The target is a YbgC/FadM family acyl-CoA thioesterase from Campylobacterales.

Target sequence: MNIRVYYEDTDAGGIVYHTKYINFCERARSDIFFNNGMMPGIGEKSGFVVRKINADFLGSAKLGDLLTVKNTLLQLKRSSAILLQEIYREKEKLFGMEIVLVYMENGRVSRIPEKFRTLFSTTEE

Starting nanobody, numbered sequentially along the chain: QLQLVESGGGLVQAGGSMRLSCAASRNVEIRLMGWHRQAPGKQRELVAKIVGDLTNYADSVKGRFTISRDNTKNTVYLQMNSLKVEDTAVYYCAASVKGSSNRYWGQGTQVTVSS

Predicted structure:
Amino acid sequence: MNIRVYYEDTDAGGIVYHTKYINFCERARSDIFFNNGMMPGIGEKSGFVVRKINADFLGSAKLGDLLTVKNTLLQLKRSSAILLQEIYREKEKLFGMEIVLVYMENGRVSRIPEKFRTLFSTTEE
Amino acid sequence: QLQLVESGGGLVQAGGSMRLSCAASRNVEIRLMGWHRQAPGKQRELVAKIVGDLTNYADSVKGRFTISRDNTKNTVYLQMNSLKVEDTAVYYCAASVKGSSNRYWGQGTQVTVSS
Repeated sequence: MNIRVYYEDTDAGGIVYHTKYINFCERARSDIFFNNGMMPGIGEKSGFVVRKINADFLGSAKLGDLLTVKNTLLQLKRSSAILLQEIYREKEKLFGMEIVLVYMENGRVSRIPEKFRTLFSTTEE
Repeated sequence: QLQLVESGGGLVQAGGSMRLSCAASRNVEIRLMGWHRQAPGKQRELVAKIVGDLTNYADSVKGRFTISRDNTKNTVYLQMNSLKVEDTAVYYCAASVKGSSNRYWGQGTQVTVSS
């Protein structure tokens, strides 16, 4: 997934505000579903929630930079998945995070639907 | 520092077979192991990866290549059958470990398939 940095993404110092990297990663996660004609849930009140994020802020992006977000599956359990999400400017890694997702259905932890398990299993780096 | 040590590359004739191995130098919790390749003038591409019991393959190698893992040795293997000249590349082992956003890469091993 490619993301252009716009004014709205930068702080007063002209650098991307650190929370924006997490937002860029969220867009890239959603695109896993959207690019396959899916929504990130089945019906109402079902979908993934974020349990934990472990992030490394390695470099800074600025206005006009073109960034690439890469998604990698690290673990797939019955009701949870762990992704590695990395943000690059060309070959330079600026950000990385390990994110734990838990599937919820009607407020309860539930098995990840088979179509989503297949989708995560075929996600490329 | 985690090190990945690749072995098994070399020269092989088209239609032949070859097995690559990659051993991790430390006893750490490895979440992902996989193989990538880079042909001359091309970008590095994923060949195969293994996450727990799940395996994935590039379309170009499905049915010909098999990735496997020996968890007791922290070693991943790539069995390459029915090799084609197009499979000629430097093959890199890659790993991700628990609690780190880093990827670890091996030095690469050359695979050359002659017609």

Every structure and outcome here reflects a computed view of the interface rather than a laboratory measurement.

## Variant 1: N56L, R103A

N56L in CDR2 and R103A in CDR3 were predicted to diminish binding greatly, so the starting design remained the template, the best design so far. Asn56 had hydrogen-bonded to the backbone of target Ser121, while Arg103 had hydrogen-bonded to target Thr72 and formed salt bridges with its Glu86 and Glu125. Neither new side chain can make such bonds, which may explain why the variant could not be placed reliably.

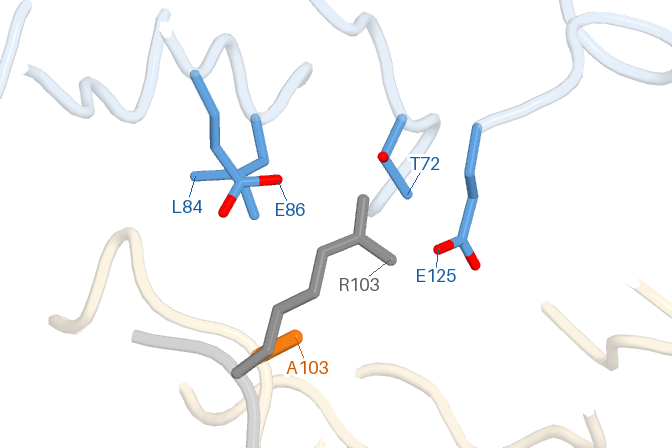
R103A overlaid on the template's pose, with the old side chain gray, the new one orange, and target Thr72, Glu86 and Glu125 blue. These views use one predicted model apiece and draw its polar contacts as dashes; only those that persist from model to model count as bonds in the text.

## Variant 2: G99V, R103M

G99V and R103M, both in CDR3, were strongly disfavored by the calculation, and the binding mode became uncertain. Methionine kept much of arginine's length but lacked its charge. Valine may also have constrained the loop where the Gly99 backbone had hydrogen-bonded to target Glu98.

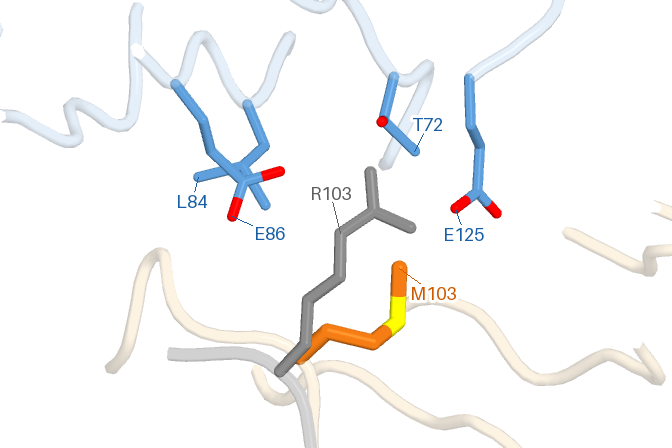
R103M on the template's pose, with target Thr72, Glu86 and Glu125.

## Variant 3: K49L, V51L

With K49L and V51L in CDR2, predicted affinity was far lower, and no convincing complex emerged. Leucine could not replace the hydrogen bond from Lys49 to the backbone of target Thr123. At position 51 it may have been too bulky where valine had nestled against target Leu73 and Leu74.

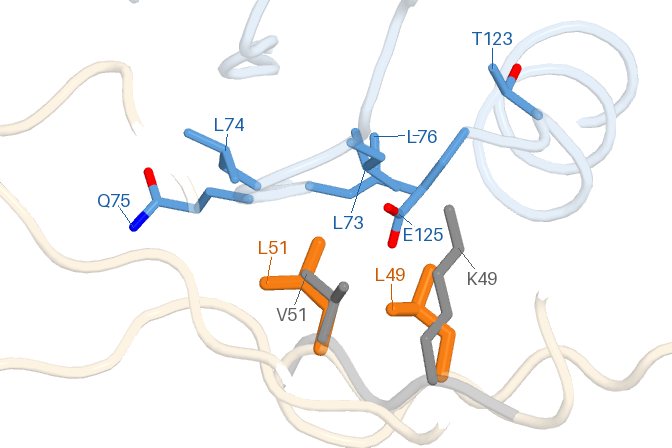
V51L and K49L on the template's pose, with target Leu73, Leu74 and Thr123.

## Variant 4: N56V, G99H

The variant carrying N56V and G99H was predicted to bind far worse and had no dependable orientation. Losing the asparagine amide that bonded to target Ser121 could be responsible, as could crowding the glycine position beside target Glu98.

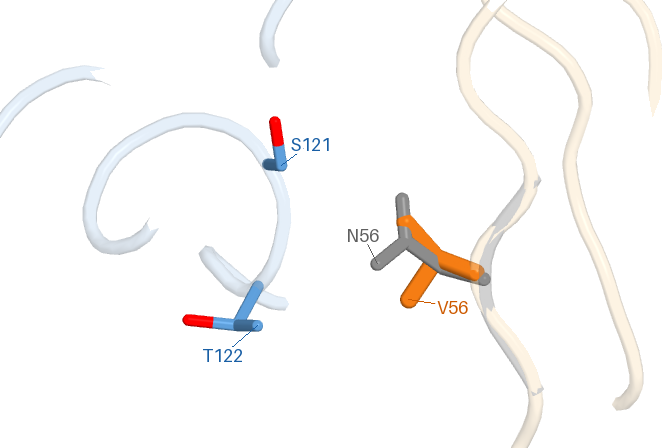
N56V on the template's pose, with target Ser121 and Thr122.

## Variant 5: L54Q, S96I

L54Q in CDR2 and S96I in CDR3 were predicted to boost binding, and this variant became the template. Ser96 had only grazed target Leu74 and Leu84, whereas Ile96 packed against them. Gln54 exchanged leucine's packing on target Leu76 and Ser121 for a hydrogen bond to that serine. Elsewhere, framework Leu46 met target Glu125, and binder Leu32 loosened from target Leu74. Covering the leucine patch seems the likelier benefit, although neither substitution was tested alone.

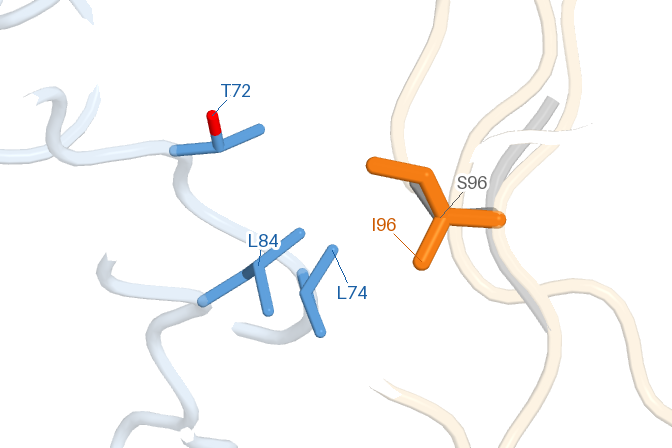
S96I with target Thr72, Leu74 and Leu84.

## Variant 6: E29D, V97Y

E29D in CDR1 and V97Y in CDR3 gave a lower predicted affinity than the new template. Glu29 had brushed target Gln75, but the shorter aspartate made no lasting contact, and neither residue at position 97 engaged steadily. Binder Leu46 lost its packing on target Glu125; otherwise the contacts explain little.

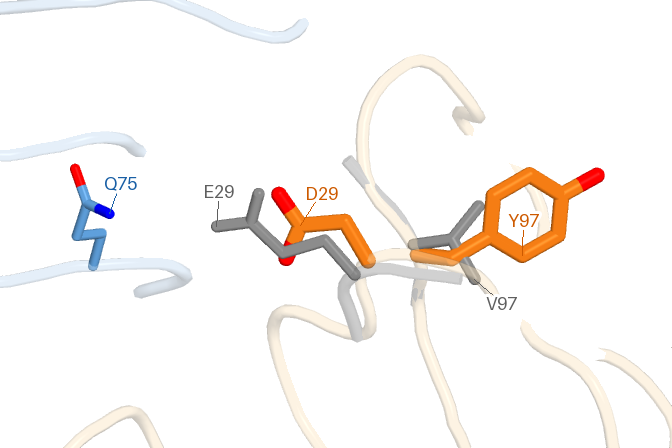
E29D and V97Y with target Gln75.

## Variant 7: R31Y, N56V

Pairing R31Y in CDR1 with N56V was far inferior by the score. Arg31 had rested on target Leu74, but the complex was too uncertain to show what tyrosine did there. As in variant 4, valine could not supply Asn56's hydrogen bond, a possible shared cause.

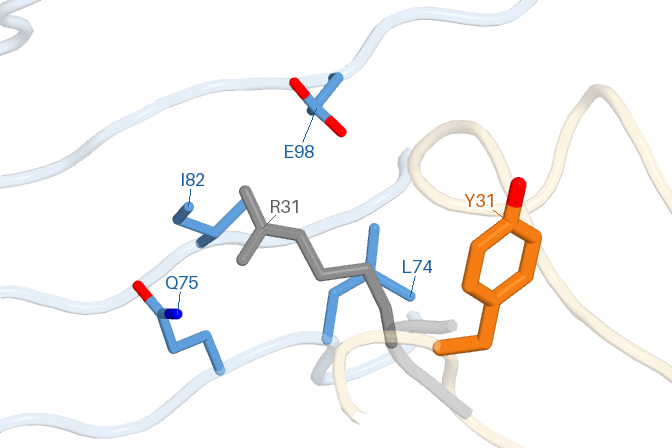
R31Y on the template's pose, with target Leu74, Gln75 and Ile82.

## Variant 8: R31Y, R103S

R31Y with R103S was predicted to diminish binding sharply, leaving no trustworthy pose. Serine is short and neutral, so it probably could not link target Thr72 and Glu86 as Arg103 had. The tyrosine near target Leu74 may have added to the loss.

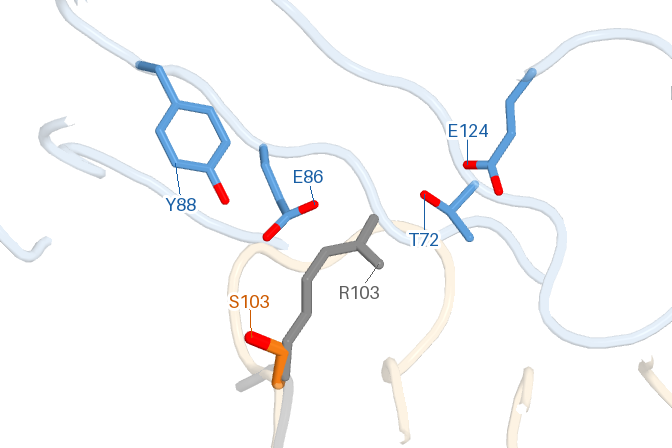
R103S on the template's pose, with target Thr72 and Glu86.

## Variant 9: K49H, S101N

K49H in CDR2 and S101N in CDR3 were heavily disfavored by the calculation, and placement was unreliable. In this template Lys49 only skimmed target Glu124. Ser101 was more involved, hydrogen-bonding to target Asp56, lying against target Gly96 and bonding through its backbone to target Lys93. Asparagine may have fitted that arrangement poorly, though a cost from histidine cannot be excluded.

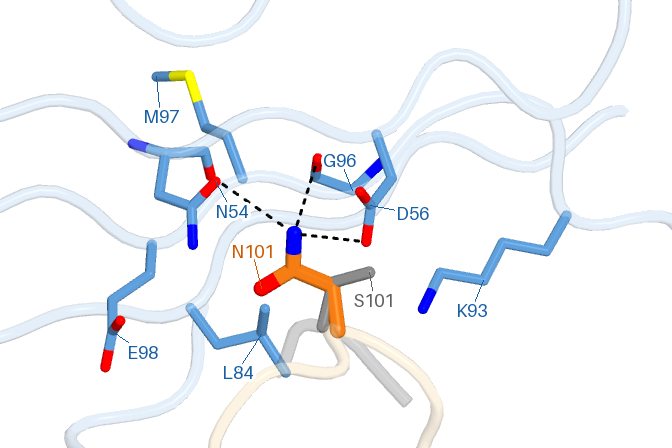
S101N with target Asp56, Lys93 and Gly96.

## Variant 10: R31Y, S101L

With R31Y and S101L, predicted affinity fell far below the template's. Leucine removed the hydroxyl that bonded to target Asp56, while tyrosine replaced a flexible side chain on target Leu74 with a rigid ring. Without a well-defined complex, the cause remained unclear.

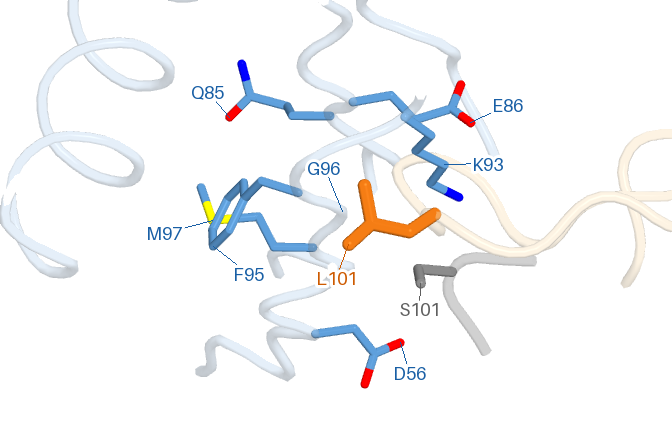
S101L on the template's pose, with target Asp56, Lys93 and Gly96.

## Variant 11: R31K, R103E

The R31K and R103E variant was predicted to bind much worse and found no settled pose. Lysine was a conservative replacement beside target Leu74. Glutamate, however, reversed the charge facing target Glu86, plausibly turning a salt bridge into repulsion.

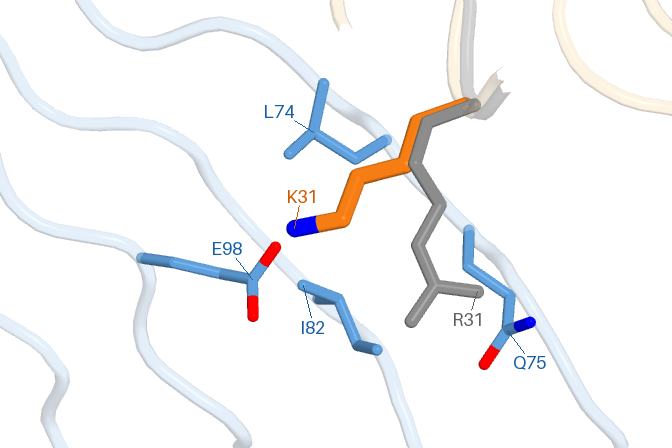
R31K on the template's pose, with target Leu74 and Glu98.

## Variant 12: S101F, N102E

S101F and N102E in CDR3 were inferior by the score. Phe101 lost serine's hydrogen bond to target Asp56, but kept the backbone bond to target Lys93 and spread over the target's Asn54, Ala55, Asp56, Leu84, Met97 and Glu98. Glu102, like the asparagine before it, scarcely reached target Lys93, and binder Leu46 lost its hold on target Glu125. Position 101 apparently had room for a hydrophobic group, but the ring's bulk or the added charge may have outweighed the packing.

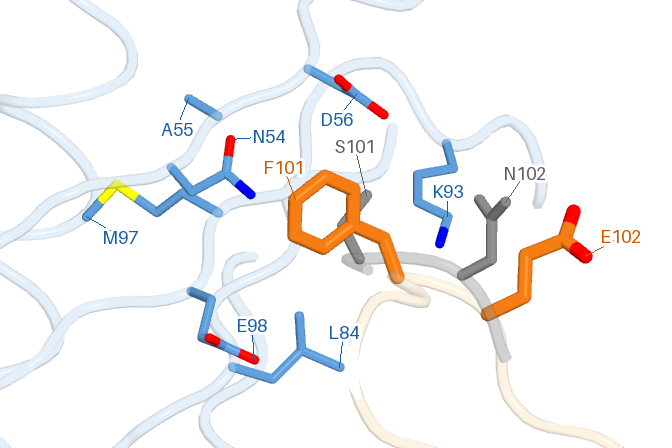
S101F and N102E with target Asp56, Leu84, Lys93 and Met97.

## Variant 13: I96L, R103K

I96L and R103K were predicted to diminish binding severely, with no reliable complex. Both substitutions preserve chemical character, which suggests that shape mattered. Leucine branches differently from the isoleucine that fitted target Leu74 and Leu84, and lysine lacks the broad guanidinium group suited to bridging target Thr72 and Glu86.

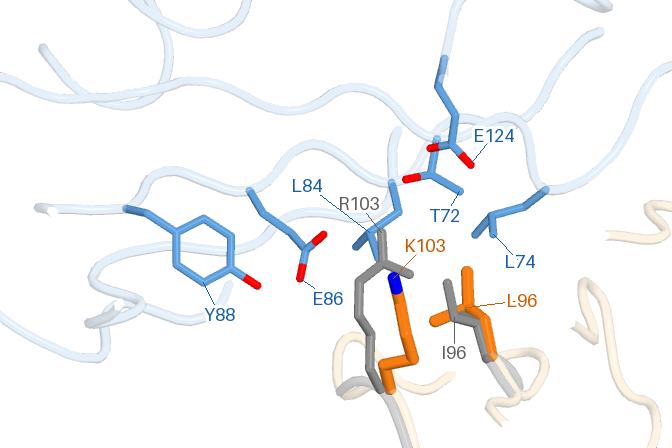
R103K and I96L on the template's pose, with target Thr72, Leu74, Leu84 and Glu86.

## Variant 14: E29Y, S101Y

E29Y and S101Y gave a much lower predicted affinity and an ill-defined interface. Glu29 had been peripheral, near target Gln75, so suspicion falls more on the large phenol replacing serine beside target Asp56 and Gly96. The pair does not settle this.

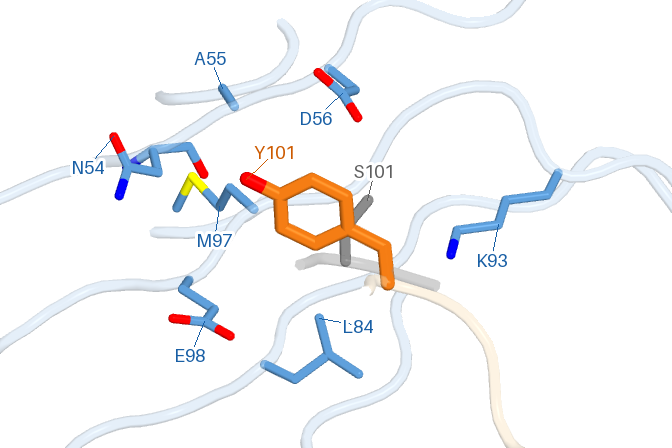
S101Y with target Asp56, Leu84 and Met97.

## Variant 15: R31Y, L32W

R31Y and L32W, neighbors in CDR1, were favored by the calculation, and both entered the template. Tyr31 kept arginine's contact with target Leu74 and extended to the target's Gln75 and Ile82. Where Leu32 had made only glancing contacts, Trp32 packed against target Thr72 and Glu125. The larger aromatic surface seems to have compensated for losing Val51's packing on target Leu73 and Asn56's bond to target Ser121.

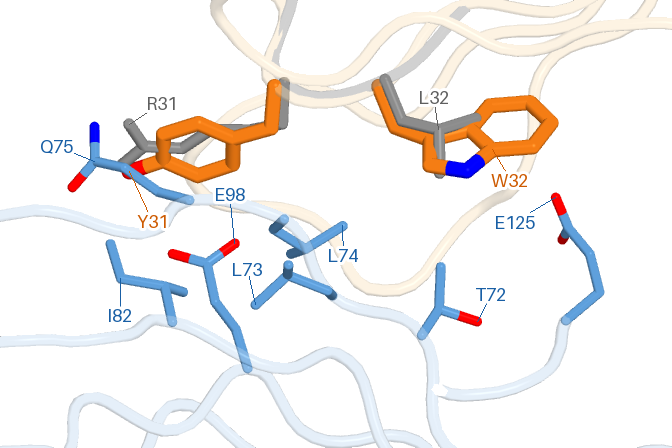
R31Y and L32W with target Thr72, Leu74, Gln75, Ile82 and Glu125.

## Variant 16: W32L, Q54I

W32L with Q54I was predicted to bind far worse than the updated template, and the pose became doubtful. Gln54 had by then been only lightly touching target Ser121, so removing the indole from target Thr72 and Glu125 looks the likelier cost. Every variant combining Tyr31 with Leu32 had fared similarly, suggesting that the tyrosine needed Trp32 beside it.

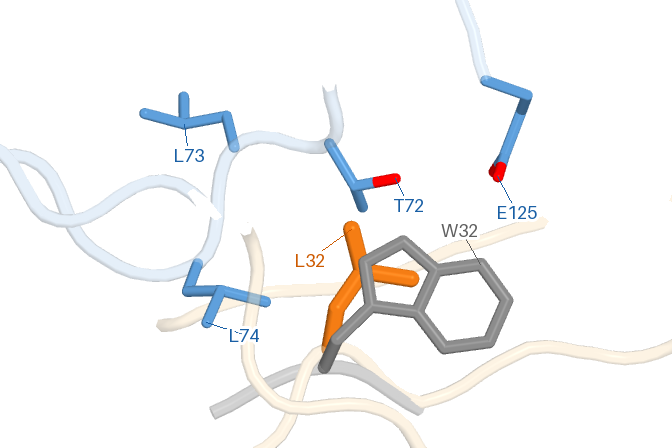
W32L on the template's pose, with target Thr72, Leu74 and Glu125.

## Variant 17: Q54I, S101L

With Q54I and S101L, predicted affinity was higher, and both were kept. Ile54 replaced glutamine's faint contact with packing on target Leu76 and Ser121. Leu101 gave up serine's hydrogen bond but lay against the target's Ala55, Asp56, Leu84, Met97 and Glu98, retaining the backbone bond to target Lys93. Binder Val51 and Asn56 recovered their lost contacts, while Tyr31 left target Ile82 and Gly99 lost its bond to target Glu98.

Each substitution had earlier appeared in a strongly disfavored variant with Tyr31 and Leu32, so their added packing may pay off only with support from Trp32.

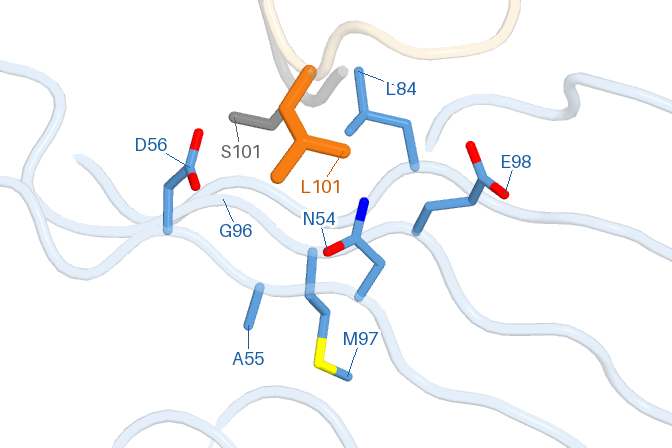
S101L with target Ala55, Asp56, Leu84, Met97 and Glu98.

## What the predictions favor

Variant 17 was the best overall and was predicted to bind far better than the start, with a confidently modelled interface. It carried R31Y, L32W, L54I, S96I and S101L.

Final sequence: QLQLVESGGGLVQAGGSMRLSCAASRNVEIYWMGWHRQAPGKQRELVAKIVGDITNYADSVKGRFTISRDNTKNTVYLQMNSLKVEDTAVYYCAAIVKGSLNRYWGQGTQVTVSS

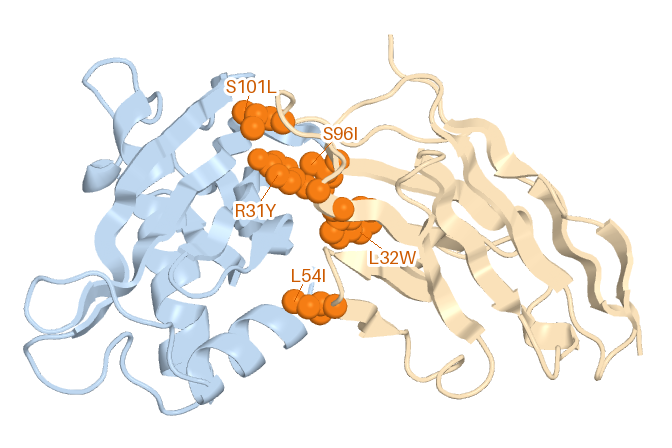
The final complex, with the target pale blue, the binder pale orange and side chains that differ from the start as orange spheres.

The predictions favor aliphatic binder side chains across the target's strands: Val51 on Leu73 and Leu74, Ile54 on Leu76, Ile96 on Leu74 and Leu84, and Leu101 near Leu84 and Met97. In CDR1 they favor Tyr31 and Trp32 together.

Polar residues anchor this packing. In the final model, Arg103 bonded to target Thr72 and Glu86 despite the like charge of target Lys70 nearby, and Asn56 held the backbone of target Ser121. Lys49 bonded to the backbone of target Thr123 and paired with target Glu125, which also accepted a hydrogen bond from Trp32.

The calculations argue against replacing the binder's Arg103, Asn56, Lys49 or Gly99, placing an aromatic ring at position 101, or using Tyr31 without Trp32. Because all substitutions came in pairs, these preferences are inferences that depend on the surrounding sequence.